The target is the bacterial ribonuclease VapC: MNGNRYLLDTNAIIALLQGNSQLLQLLQNADWIGISIISQLEFLAFSGLSPSDIQVFQQFLQRVEVVSLMAGDTVLIQRIIQLRQQYRLKLPDAIVAAMAIQTNAKLVTADQEFAKVSPITVISW

The starting binder is a nanobody, numbered sequentially along its chain: QLQLVESGGGLVQAGGSMRLSCAASRNASAFGLGWHRQAPGKQRELVAKIWLLAIEYADSVKGRFTISRDNTKNTVYLQMNSLKVEDTAVYYCAAYDLVKEETYWGQGTQVTVSS

Predicted complex (target, then binder):
Amino acid sequence: MNGNRYLLDTNAIIALLQGNSQLLQLLQNADWIGISIISQLEFLAFSGLSPSDIQVFQQFLQRVEVVSLMAGDTVLIQRIIQLRQQYRLKLPDAIVAAMAIQTNAKLVTADQEFAKVSPITVISW
Amino acid sequence: QLQLVESGGGLVQAGGSMRLSCAASRNASAFGLGWHRQAPGKQRELVAKIWLLAIEYADSVKGRFTISRDNTKNTVYLQMNSLKVEDTAVYYCAAYDLVKEETYWGQGTQVTVSS
């Protein structure tokens, strides 16, 4: 059985924190759980968050790896560009897909846009 | 697209109770859920919203209305107690998509509170 490495998209993070039982079960056996810096930004930029929501998210961040996009990571940058062009992805989606590849992780998402991206394994719920 | 279907509305006497239900057409666990209402001649207003740990009520319904969600049924409920004539409105279910910054609306259900 290949590794239980999961990269969560923003919609997966929201569903998990709202108690989705399928995601809770999936992640109990995880060897690695990550999120993109894009997902951290998308979550925290929502103007309707309460202080309690922020605290829950910050506790969640302590238990996962946040994958950063660094200017010096030319391999990741080139992969983002290639995925965007090849699969006609919006830039945030291309970043998330490239990060899933870089981290050898399955992408956990409700967004059907990723189904066409053949280099990644997509898990939906 | 996510579709929302409200039910449970109708006529009720002041002081009475009513429960509204809203069923989502697919898994809604990644959405915030809520209820809004529009009285004749007024703008649509928030009644109750549930997202993550936060539950928010309009001041006018606090203590009388309770929002809840059942993720196994993809359903959000509004329990309305101690109804007043001023609660008369069309009640709309809402689902909030944070990622797309979109709100999905049901078609509405009429609640009429008679004195």

None of these binders was made or assayed, so every structure and every effect on binding is a prediction.

## Ala54Thr

What does a hydroxyl group do at binder position 54, in CDR2? Ala54Thr outperforms the starting design in silico and becomes the current lead. Alanine only grazes the target's Ser50 and Asp53, whereas threonine hydrogen-bonds to both. A short polar side chain seems well suited to this spot, where a target loop runs into a helix.

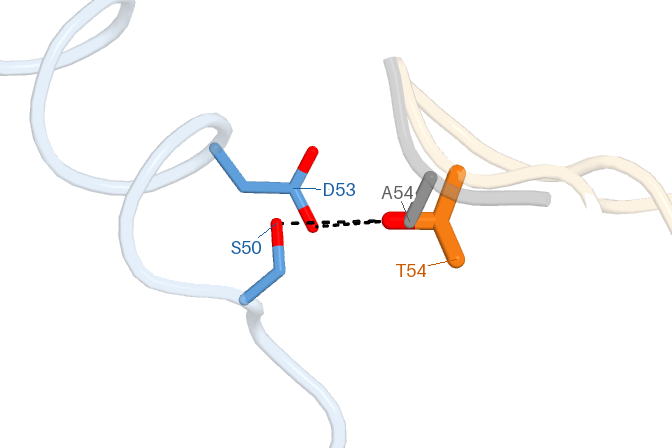
Ala54Thr beside Ser50 and Asp53, with the old side chain in gray, the new one in orange and target residues in blue. Only one of the repeated predictions is pictured each time, with dashes for its possible hydrogen bonds; the description keeps to bonds found in a majority of the models.

## Leu98Val

Does side-chain length matter at position 98, in CDR3? Leu98Val scores about level with the current lead, which stays. Leucine lies against the target's Ile14 and Phe46, while the shorter valine reaches only Phe46, suggesting that leucine's contact with Ile14 adds little.

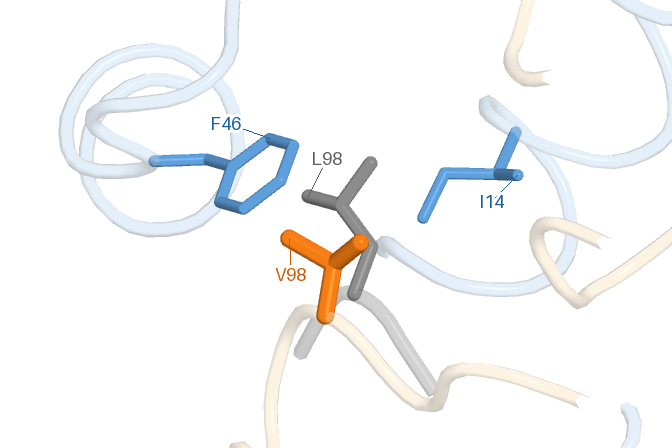
Leu98Val with target residues Ile14 and Phe46.

## Trp51Phe

How does a smaller aromatic ring fare at position 51, in CDR2? The calculation favors Trp51Phe, and the change is carried forward. Tryptophan rests on the target's Phe46; phenylalanine instead meets Ile14, Gln18 and Leu49, and the binder's Leu52 gains contact with target Leu17. The smaller ring may settle more easily into this largely hydrophobic patch.

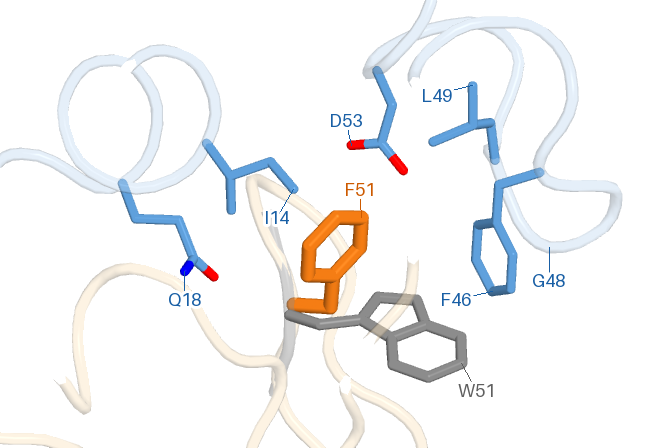
Trp51Phe among target residues Ile14, Gln18, Phe46 and Leu49.

## Phe51Lys

What happens when position 51 carries a charge? Phe51Lys is far inferior to the current lead by the score. Phenylalanine contacts the target's Ile14, Gln18 and Leu49, but the mutant cannot be placed reliably, so its contacts are unknown. The cost of burying a charge among nonpolar groups is a plausible cause.

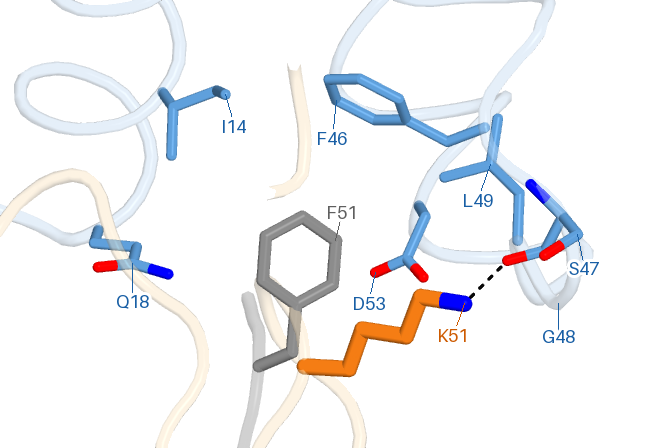
Phe51Lys with target residues Ile14, Gln18, Phe46 and Leu49.

## Thr54Gln

How does a longer polar side chain compare at position 54? Thr54Gln underperforms the current lead in silico. Glutamine keeps the hydrogen bond to target Ser50 but loses the one to Asp53, perhaps because its amide sits too far out. Elsewhere, binder Phe51 loses touch with target Leu49, while binder Asn27 gains a hydrogen bond to target Trp125.

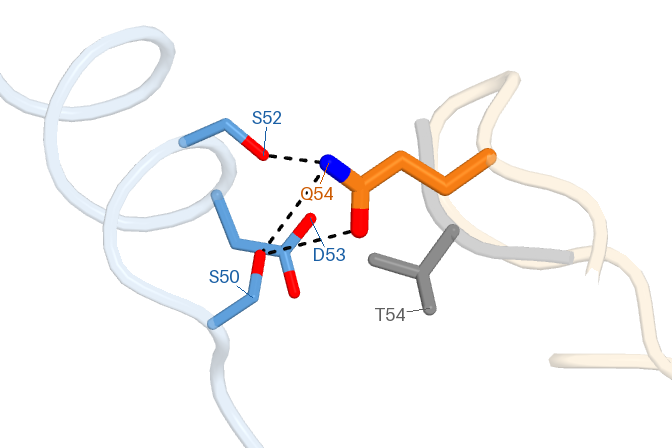
Thr54Gln near target residues Ser50, Ser52 and Asp53.

## Leu98Pro

What does proline do at position 98? Leu98Pro is superior by the score and joins Thr54 and Phe51 in the current lead. Leucine at this stage touches only the target's Phe46, whereas proline reaches Ile14 too, and binder Val99 also comes against Phe46. Proline's restricted backbone may hold CDR3 in a suitable shape. The gain comes although binder Phe51 and Leu52 lose contact with target Leu49 and Leu17, respectively.

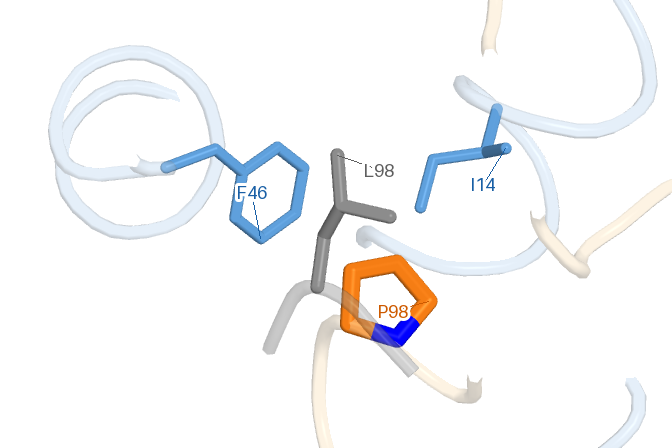
Leu98Pro beside target residues Ile14 and Phe46.

## Phe51Val

How does a small branched side chain compare with the ring at position 51? Phe51Val is strongly disfavored by the calculation relative to the current lead. Phenylalanine now spans the target's Ile14 and Phe46, but valine reaches only Phe46. Binder Leu52 picks up Ile14, while binder Val99 loses Phe46. Valine is probably too small to fill the space.

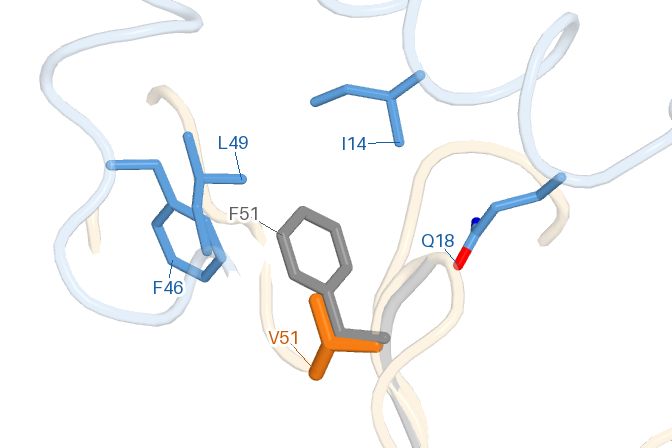
Phe51Val with target residues Ile14, Gln18, Phe46 and Leu49.

## Thr54His

What follows from a polar ring at position 54? Thr54His is inferior to the current lead by the score. Threonine's hydrogen bonds to target Ser50 and Asp53 give way to simple packing against Ser50. Histidine can form hydrogen bonds, but like glutamine it seems to have the wrong geometry to engage both partners.

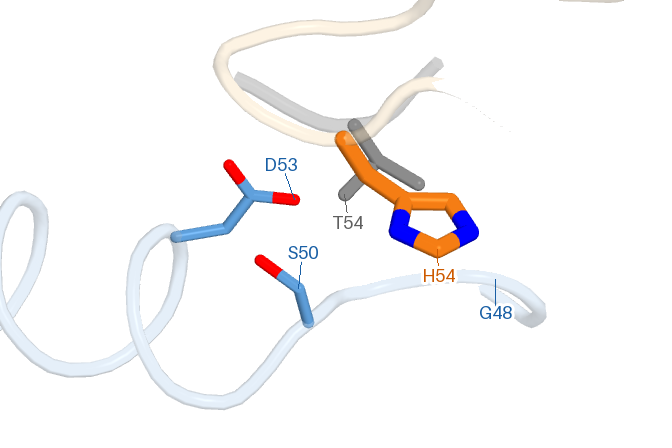
Thr54His near target residues Gly48, Ser50 and Asp53.

## Phe51Trp

How does tryptophan fare at position 51 with Pro98 in place? Phe51Trp underperforms the current lead in silico by a wide margin. The larger ring keeps target Ile14 and Phe46 and adds Gln18. However, binder Ser29, Pro98 and Val99 lose their respective contacts with target Asn20, Ile14 and Phe46. The extra bulk may displace other parts of the binder, so a residue's own contacts can mislead.

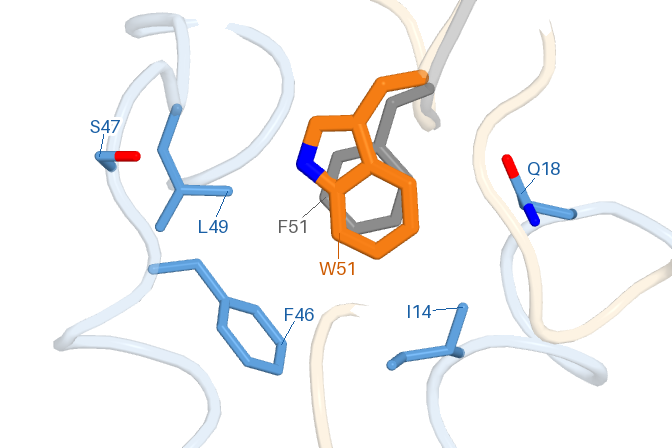
Phe51Trp among target residues Ile14, Gln18, Phe46 and Leu49.

## Ala30Leu

What does added bulk do at position 30, in CDR1? The calculation heavily disfavors Ala30Leu against the current lead. Alanine sits against Asn11 in a target helix. The mutant yields no trustworthy binding geometry, so contacts cannot explain the result, though leucine may fit poorly beside that helix.

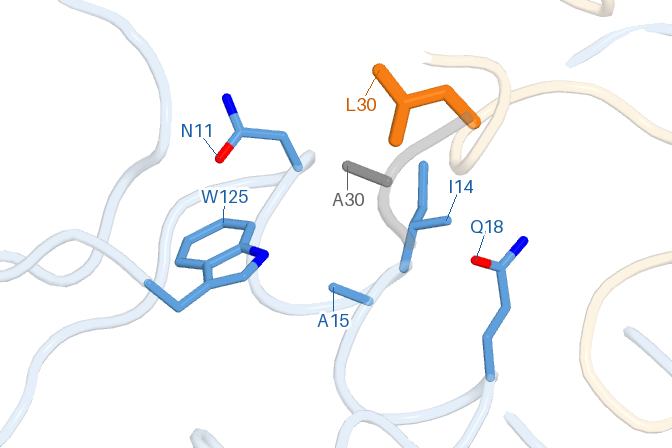
Ala30Leu with target residues Asn11, Ile14, Ala15, Gln18 and Trp125.

## Lys100Glu

What is the effect of reversing the charge at position 100, in CDR3? Lys100Glu underperforms the current lead in silico. Lysine brushes the target's Asp111, while glutamate finds no lasting partner and may be repelled by it. Binder Val99 loses target Phe46, and new packing of binder Phe51, Leu52 and Thr54 against target Gln18, Leu17 and Ser50, respectively, does not compensate.

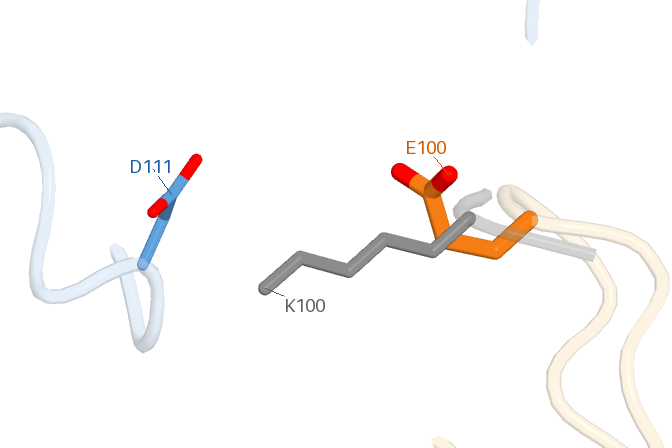
Lys100Glu beside target residue Asp111.

## Leu52Thr

How does a polar side chain do at position 52, in CDR2? By the score, Leu52Thr is far inferior to the current lead. Leucine nestles against the target's Gln18, Phe43 and Asp53. Threonine keeps the packing and backbone hydrogen bond with Gln18 and hydrogen-bonds to Asp53, but loses Phe43. Binder Ser29 and Val99 also lose packing with target Asn20 and Phe46. The new bond apparently cannot replace the lost nonpolar contact.

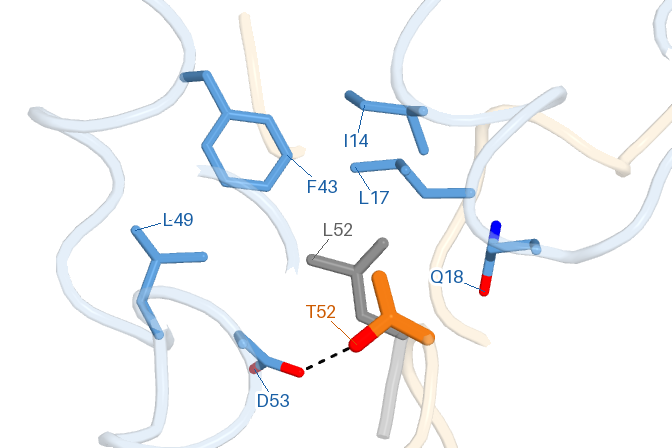
Leu52Thr among target residues Leu17, Gln18, Phe43 and Asp53.

## Phe51Pro

What does proline do at position 51? Phe51Pro is strongly disfavored by the calculation, and the current lead stands. Phenylalanine bridges target Ile14 and Phe46, while the mutant has no dependable placement to compare. Proline removes both the aromatic ring and a backbone hydrogen-bond donor, and may distort CDR2.

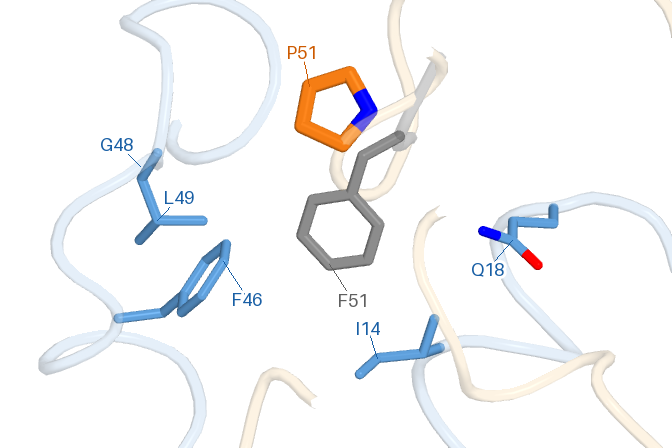
Phe51Pro with target residues Ile14, Gln18, Phe46 and Leu49.

## Ala30Asn

How does an amide fare at position 30? Ala30Asn roughly ties with the current lead in silico, so alanine stays. Asparagine keeps alanine's contact with target Asn11 and adds Ile14 and Trp125, without evident benefit. Since a larger residue can fit here, leucine's poor showing probably reflects its shape or nonpolar character as well as size.

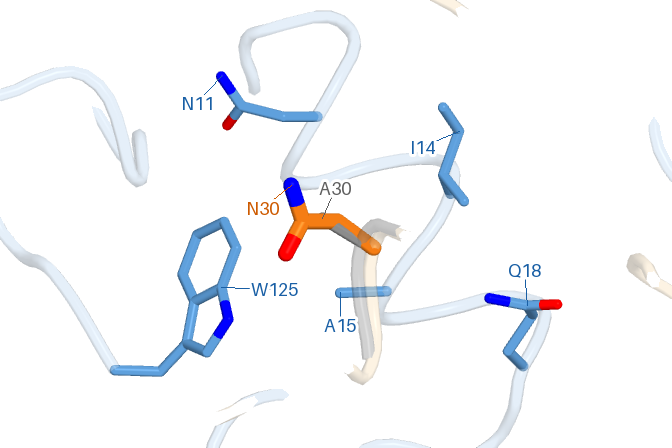
Ala30Asn near target residues Asn11, Ile14 and Trp125.

## Leu52Ile

Does the branch point matter at position 52? The calculation disfavors Leu52Ile relative to the current lead. Isoleucine retains leucine's contacts with target Gln18, Phe43 and Asp53 and adds Leu17. Binder Phe51 and Thr54 gain packing with target Gln18 and Ser50, while binder Val99 loses target Phe46. These contacts offer no clear explanation; branching closer to the backbone may strain the loop.

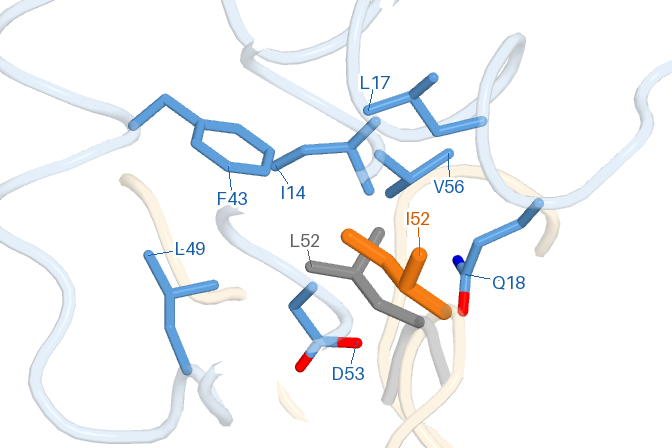
Leu52Ile with target residues Leu17, Gln18, Phe43 and Asp53.

## Lys100Gly

What happens with no side chain at position 100? Lys100Gly is inferior by the score, leaving the current lead in place. Lysine's glancing contact with target Asp111 disappears, and the other contacts shift as they do with glutamate, including the loss between binder Val99 and target Phe46. Repulsion alone cannot explain both mutants, so lysine may supply a mild attraction or support the shape of CDR3.

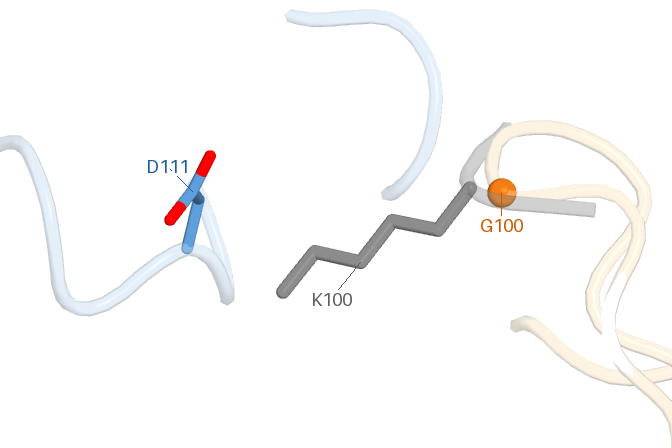
Lys100Gly beside target residue Asp111.

## What VapC wants from a binder

The best design overall combines Trp51Phe, Ala54Thr and Leu98Pro, has a confidently modelled interface, and far outperforms the start in silico: QLQLVESGGGLVQAGGSMRLSCAASRNASAFGLGWHRQAPGKQRELVAKIFLLTIEYADSVKGRFTISRDNTKNTVYLQMNSLKVEDTAVYYCAAYDPVKEETYWGQGTQVTVSS

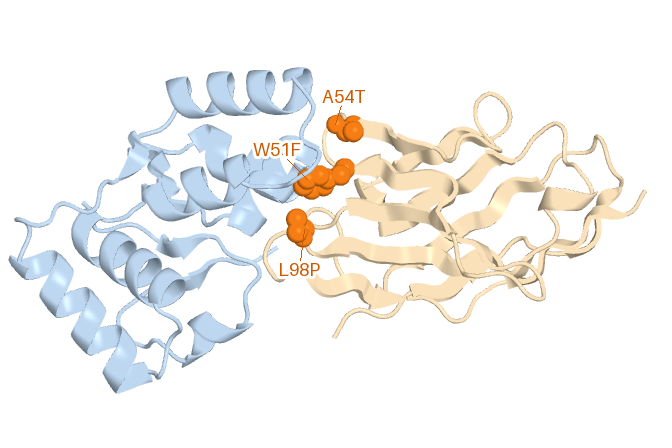
The whole final complex, with the target in pale blue, the binder in pale orange and the side chains of Phe51, Thr54 and Pro98 as orange spheres.

The predictions favor closely fitted hydrophobic cover for the target's Ile14 and Phe46: phenylalanine at binder position 51 and proline at 98, supported by Val99. They also favor leucine at 52 against target Phe43, threonine at 54 to hydrogen-bond with target Ser50 and Asp53, and lysine at 100 near target Asp111. Position 30 accepts alanine or asparagine.

A polar network, whose importance these mutants do not test, completes the modelled interface. Target Gln18 hydrogen-bonds with binder Arg69 and Asn71 and with the backbone of Ser29, Phe31 and Leu52, while binder Asn27 and Ser29 engage target Asn20 and Trp125.

The predictions weigh most heavily against lysine, proline, valine or tryptophan at binder position 51, threonine at 52 and leucine at 30. They also disfavor isoleucine at 52, glutamine or histidine at 54, and glutamate or glycine at 100. Throughout, a side chain's fit appears to matter more than how many target residues it touches.